# Changing a nanobody against a YCII-related protein

Target, a YCII-related domain-containing protein from Fundidesulfovibrio: MQADQTYLMLFEPNRPDFLQTMTDEERSVMTAHGAHCRELAAQGRVVLLGVCTDGAYGVLVFRAQSPEESRAFFEADPAVRAGIVTPRLHPFQVAMP

Starting nanobody, numbered sequentially along the chain: QVQLQESGGGLVQPGGSLRLSCAASGSISSYIALGWYRQPPGKQREWVATILSDGSIKYADSVKGRFAISRDNAKNTVYLQMNDLKPEDTAVYYCNAFGFDIDSWGQGTQVTVSS

Structure prediction before any mutation:
């Protein structure tokens, strides 16, 4: 029986003050990133999506059927592909709602 | 999505001051970054100032010490106080609100600094 597993993805901007100093091109990429995450949410696969209010990280907790699928998702993310964030991906267990 | 409308632009002499306002159609407290950008004549739009939802503020070097960004969440308004204006500050000024997957821009207000 295959069961969905939960993963944590962190999106760390590649420079200090990124959210404060985004160029128009970077803003466009981040909008596409948001749309990518929204599509995953529409499939019912998002547990939590958020951003640190000081700009340190974006946070996505999501479900995937395998480690390979989880990696495919983050590799397809427009912000990751454009190289403006460094993703970190970890298996994850939600302890409380 | 929030809609943004700038006001307060105009013609001013060098050394003068202006205060720009950006009225939002809804709550601005949920956006992670609120900011001002400007487009000088014949140039690309450039960043001026940003305030994050935690209250931290950054300015472009060219305006640091002369401009001050602030916000009033109760009025859903962002402000840019511009002091000691110089001819190079001449531009259309745009307000921006950035959420996770939302990037809202105003229509712009013209600031002209001319002797």
């Amino acid at each position: 029986m295959q069961a969905d597993q939960t993963y944590l993805m962190l999106f760390e901007p590649n420079r200090p003050d990124f959210l404060q100093t985004m160029t128009d091109e970077e803003r466009s990429v981040m909008t596409a990133h948001g749309a990518h995450c929204r599509e995953l949410a529409a499939q019912g696969r998002v547990v939590l999506l958020g951003v640190c209010t000081d700009g340190a990280y974006g946070v996505l907790v999501f479900r995937a059927q395998s480690p390979e699928e989880s990696r495919a998702f983050f590799e397809a993310d427009p912000a990751v592909r454009a190289g403006i964030v460094t993703p970190r991906l970890h298996p994850f267990q939600v302890a409380m709602p | 999505q929030v809609q943004l409308q700038e006001s307060g632009g105009g013609l001013v002499q060098p050394g003068g001051s202006l205060r720009l306002s950006c009225a939002a159609s809804g709550s601005i407290s949920s956006y992670i970054a609120l900011g001002w950008y400007r487009q000088p004549p014949g140039k690309q739009r450039e960043w001026v100032a940003t305030i994050l939802s935690d209250g931290s503020i950054k300015y472009a070097d060219s305006v640091k010490g002369r401009f001050a960004i602030s916000r009033d969440n109760a009025k859903n308004t962002v402000y840019l106080q511009m002091n000691d204006l110089k001819p190079e500050d001449t531009a259309v000024y745009y307000c921006n609100a950035f959420g996770f997957d939302i990037d809202s821009w105003g229509q712009g207000t013209q600031v002209t600094v001319s002797s």

All structures and binding effects here are computed estimates that only experiments could confirm.

1. I32Y, D54E, F98E and D101F, spread over the three CDRs, lowered predicted potency relative to the parent, here the starting nanobody. Ile32 had packed against target Leu19 and Val51, and Phe98 against target Met22 and Met30. A charged glutamate probably suited those methionines poorly, but the variant could not be placed reliably and no change was isolated.

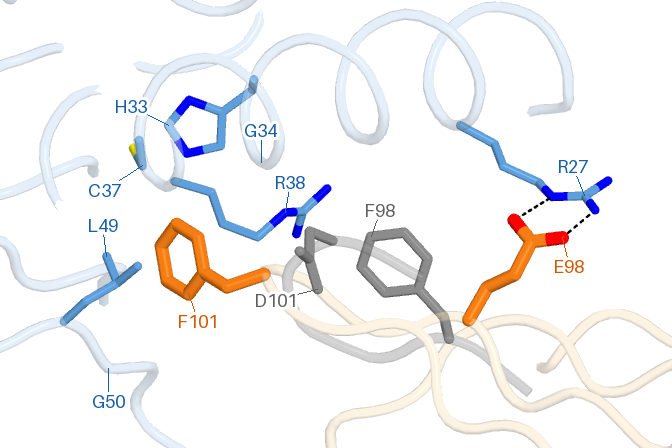
D101F and F98E near target Arg27, Gly34, Arg38 and Leu49, with old side chains gray, new ones orange and target residues blue. Only one of the repeated predictions is pictured each time, with dashes for its possible hydrogen bonds; the text follows the consensus of the predictions, so the two can differ.

2. The variant with S53Q and S56T in CDR2 and N96R and D103Y in CDR3 was predicted to associate less readily than the parent. Its pose was uncertain. Asn96 had hydrogen-bonded to target Arg27, and Asp103 had formed a salt bridge with it. Removing the acid while adding a positive charge may have disrupted that pairing.

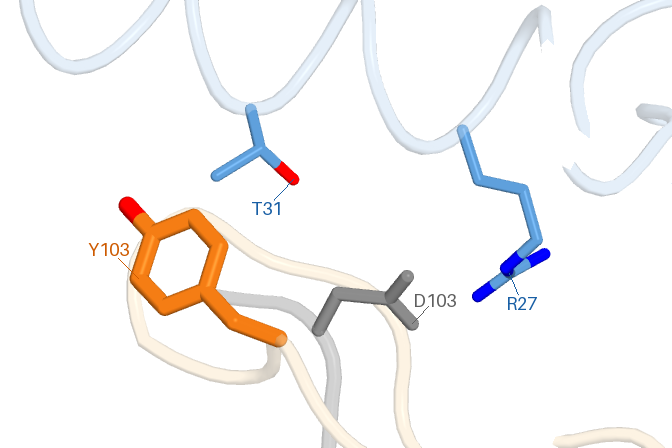
D103Y laid onto the parent's pose, with target Arg27 and Thr31.

3. The binder with S56D in CDR2 underperformed the parent in predicted binding. Ser56 had only grazed target Gln20, and the aspartate variant had no dependable pose, so the contacts left the result unexplained.

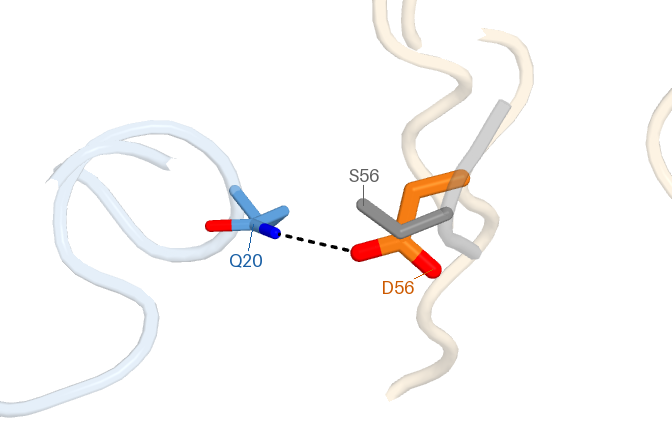
S56D with target Gln20.

4. With T50L and D54G in CDR2 and D101R and D103G in CDR3, modelled association deteriorated. No clear pose emerged. Leucine lacked the hydroxyl with which Thr50 could bond to the backbone of target Gln20, and glycine could not keep Asp103's salt bridge to target Arg27. Either loss may have mattered.

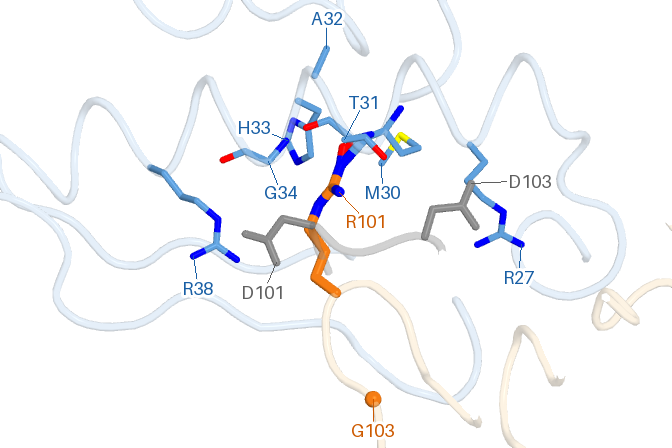
D101R and D103G with target Arg27, Thr31, Gly34 and Arg38.

5. D101T in CDR3 made the binder far more potent in the predictions. Asp101 had rested against Gly34 in a target helix. Thr101 kept that contact, added packing with target Arg38 and Leu49, and made a hydrogen bond to Arg38 involving backbone. A neutral side chain with a methyl group plausibly suited this partly nonpolar spot better. Although framework Tyr37 lost its hydrogen bond to target Arg27, this variant became the parent.

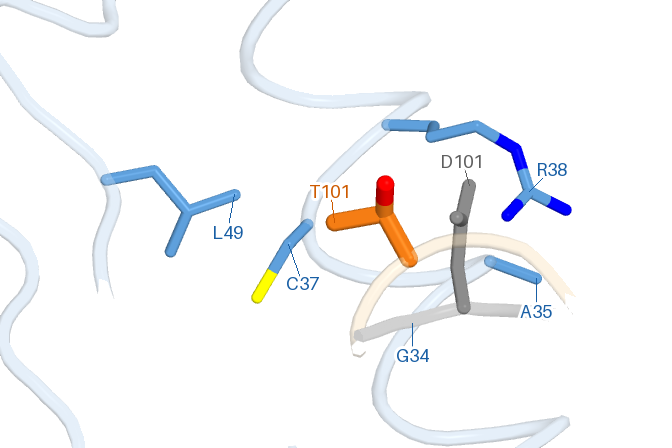
D101T with target Gly34, Arg38 and Leu49.

6. The A33M variant, changed in CDR1, was computed to associate far less readily than the parent. Ala33 had lightly brushed target Leu19. The longer methionine may not have fitted this arrangement, though there was no trustworthy pose to check.

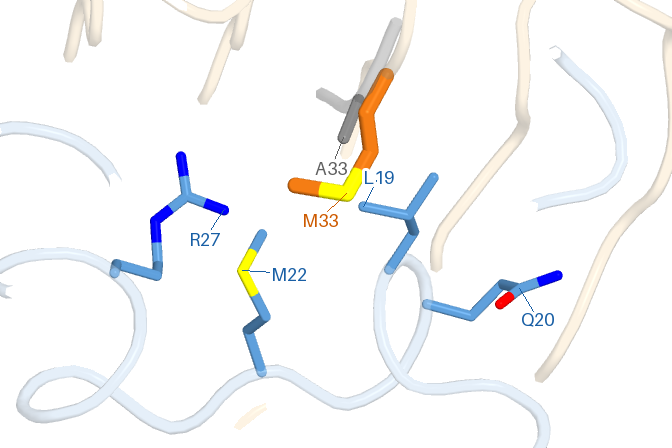
A33M with target Leu19, Gln20, Met22 and Arg27.

7. The binder with I102E in CDR3 fell far short of the parent in predicted binding. Ile102 had made only marginal contact with target Arg38. Glutamate might have paired with that arginine, but the complex became uncertain. Perhaps the isoleucine had supported the loop's shape.

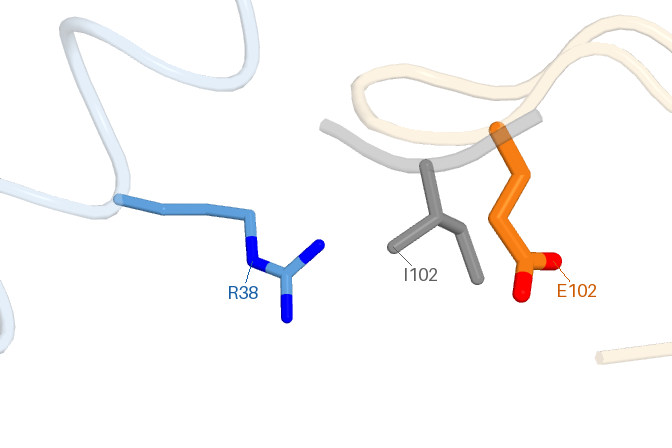
I102E with target Arg38.

8. With S56Y, predicted association deteriorated sharply. In the current parent, Ser56 hydrogen-bonded to target Gln20. Tyrosine carried its hydroxyl much farther out on a bulky ring, probably too far to substitute, and the binder could not be positioned with confidence.

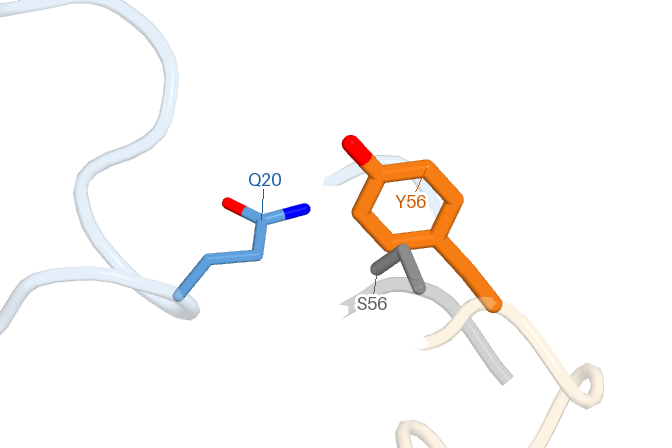
S56Y with target Gln20.

9. S56I left the binder far less potent than the parent in the predictions. Isoleucine only skimmed target Gln20 and could not make the serine's hydrogen bond, while Tyr37 lost its packing against target Arg27. Together with the aspartate and tyrosine results, this suggested that position 56 needed a small, neutral, polar side chain.

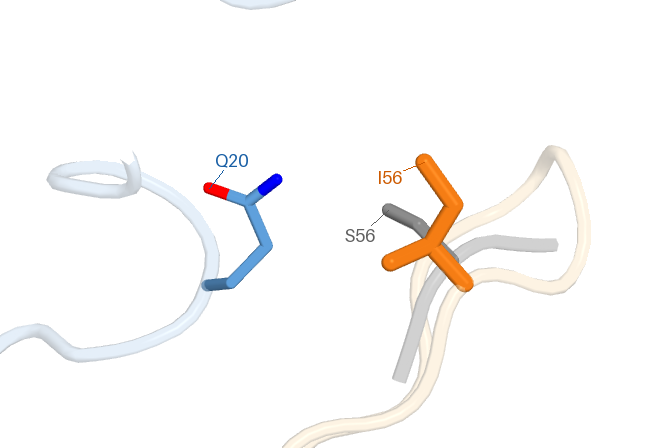
S56I with target Gln20.

10. The variant with T50A in CDR2 and N96W, F98L and F100L in CDR3 was predicted to associate much less readily. It had no reliable pose. The changes removed the polar side chains facing target Gln20 and Arg27, along with the rings lying against target Met22, Met30, Leu49 and Val51. Their separate costs remained unknown.

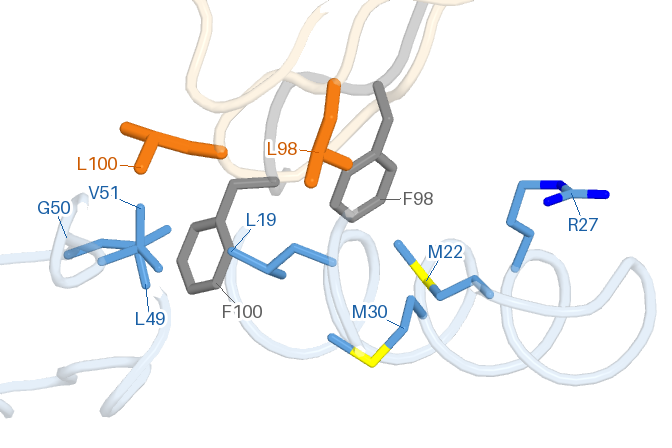
F100L and F98L with target Met22, Met30, Leu49 and Val51.

11. The binder with L52M and D54E in CDR2 and F100W in CDR3 outbound the parent in the model. Met52 kept the leucine's contacts with target Leu19 and Gln20, and Glu54 stayed peripheral. Phe100 had packed against target Leu49 and Val51. Trp100 gave up Leu49, reached target Leu19, Met30, His33 and Gly58, and hydrogen-bonded to His33. Its larger ring and NH offered a plausible explanation, although it was not tested alone. All three changes were carried forward.

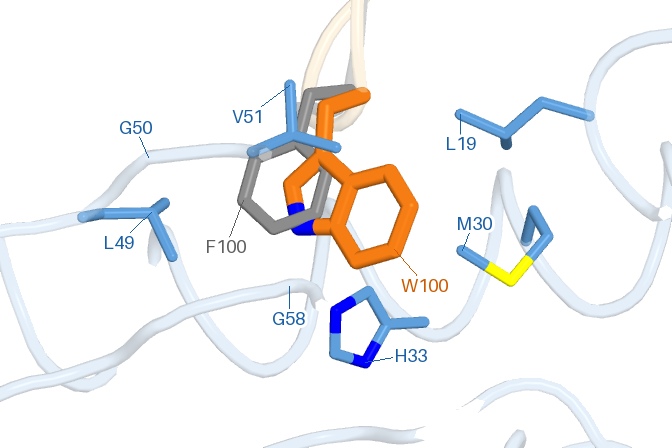
F100W with target Leu19, Met30, His33, Val51 and Gly58.

12. With T50S and K58R in CDR2 and N96S in CDR3, computed association roughly held. Ser50 kept the hydrogen bond to the backbone of target Gln20 but lost the packing there. Arg58 preserved the salt bridge to target Asp17, and Ser96 still bonded to target Arg27. Retaining these polar interactions probably explained the tolerance. The parent was kept.

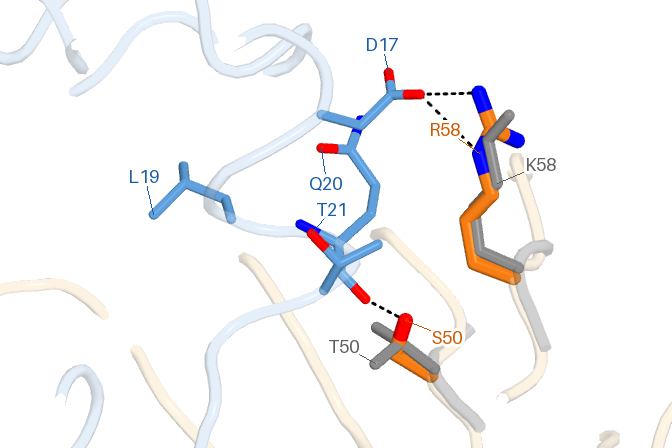
K58R and T50S with target Asp17, Gln20 and Thr21.

13. I32W, E54D, T101S and D103E, across the three CDRs, greatly reduced predicted potency. Trp32 lacked the isoleucine's contact with target Thr53, and Ser101 lacked the threonine's with target Leu49. Glu103 traded a hydrogen bond to target Thr31 for a salt bridge with target Arg27. However, Asn96 lost its bond to that arginine, and the binder's positive Arg45 came close to it. These costs may have outweighed the new bridge.

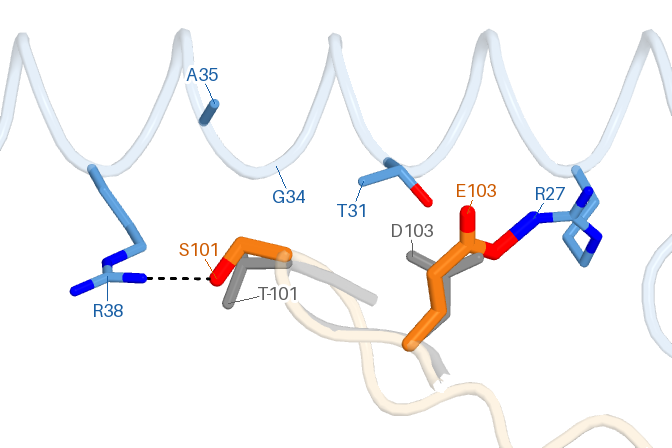
T101S and D103E, with the parent laid onto the new pose, near target Arg27, Thr31, Gly34 and Arg38.

14. The A33M variant, now made from the Trp100 parent, was predicted to associate far less readily. Met33 packed against target Leu19, which alanine had scarcely reached, and Trp47 gained a hydrogen bond to the backbone of target Gln20. Tyr37 and Lys58, however, lost packing against target Asp24 and Thr21, respectively. The added bulk may have unsettled the surrounding fit.

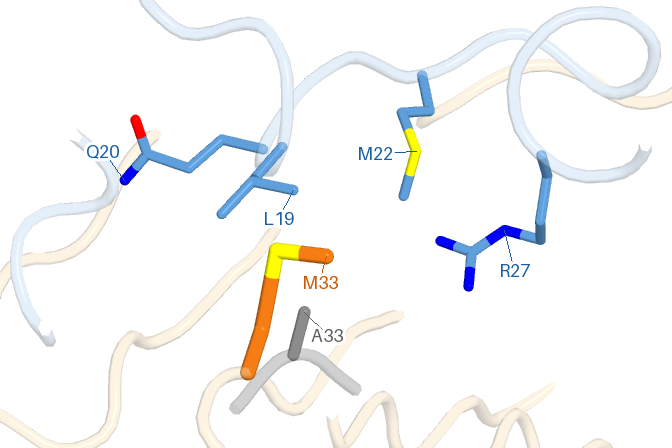
A33M with target Leu19, Gln20, Met22 and Arg27.

15. The binder with Y31F and A33M in CDR1, G55D in CDR2 and T101G in CDR3 surpassed the parent in predicted binding. The pose shifted. Met33 packed against target Leu19 and Gln20, Tyr37 bonded to the backbone of target Gln20, and Trp47 gained contact with target Asp17. Gly101 gave up the threonine's packing and hydrogen bond, while positions 31 and 55 made no lasting contact before or after. Glycine's flexibility may have allowed a pose that accommodated methionine, but no variant isolated this. All four changes were carried forward.

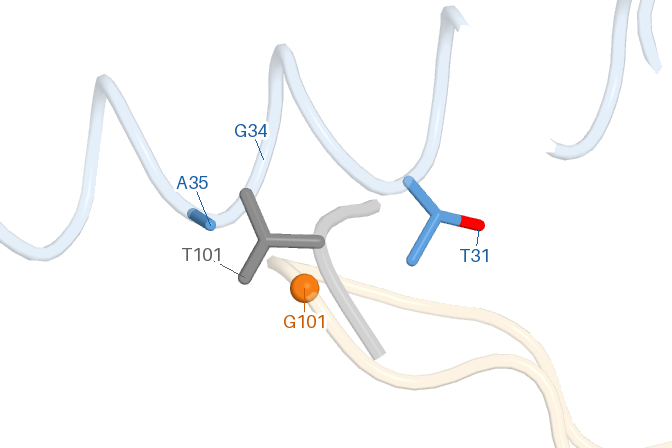
T101G, with the parent laid onto the new pose, near target Thr31, Gly34 and Ala35.

16. With M33N, M52L, F98Y and G101R, spanning the three CDRs, modelled association deteriorated greatly. No credible pose remained. Asparagine and tyrosine brought polar groups to where Met33 had met target Leu19 and Phe98 had met target Met22 and Met30. Arginine may also have been repelled by target Arg38. The parent was kept.

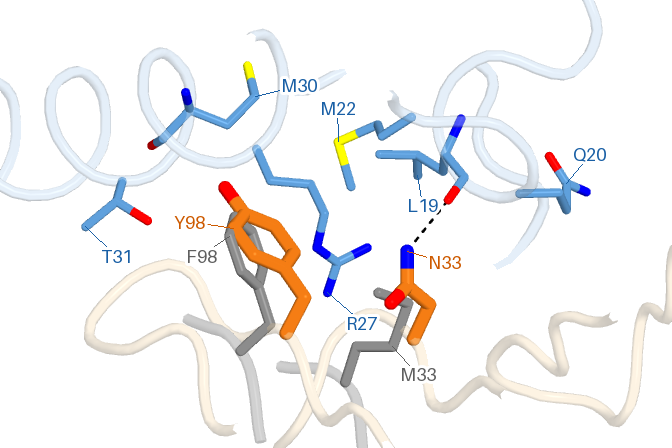
F98Y and M33N with target Leu19, Gln20, Met22 and Met30.

The best design was variant 15, which had a confidently modelled interface and far better predicted binding than the start: QVQLQESGGGLVQPGGSLRLSCAASGSISSFIMLGWYRQPPGKQREWVATIMSEDSIKYADSVKGRFAISRDNAKNTVYLQMNDLKPEDTAVYYCNAFGWGIDSWGQGTQVTVSS

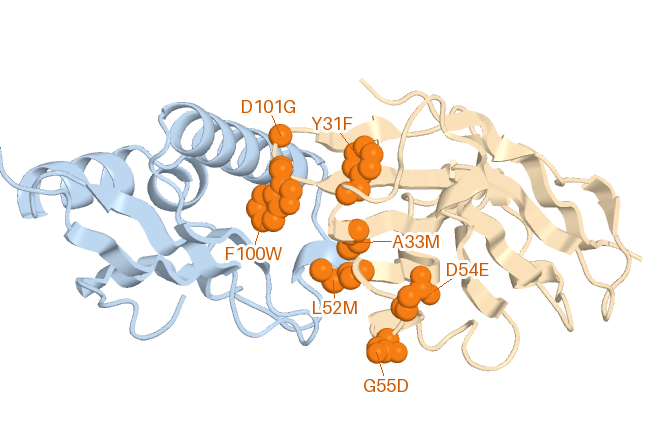
The final complex, with the target pale blue, the binder pale orange and side chains that differ from the start as orange spheres.

The predictions favored nonpolar binder side chains over the target's hydrophobic surface: Ile32 and Met52 at Val51, Met33 at Leu19, Phe98 at Met22 and Met30, and Trp100, in the final pose, at Arg38, Leu49 and Gly50. Met33 was favored only with its accompanying changes.

They also favored complementary polar partners. Target Arg27 was held by binder Asn96, Asp103 and Trp105, while target Asp17 and Asp24 paired with binder Lys58 and Arg45. Binder Tyr37, Trp47 and Thr50 surrounded target Gln20. Position 56 did best as serine, which finally bonded to the backbone of target Thr53, and position 101 as a small, neutral residue.

The predictions disfavored aspartate or bulk at binder position 56, glutamate at 102, and methionine added alone at 33. On weaker evidence from combined changes, they also argued against large side chains at 101, polar replacements for Phe98, and removing the binder's partners for target Arg27.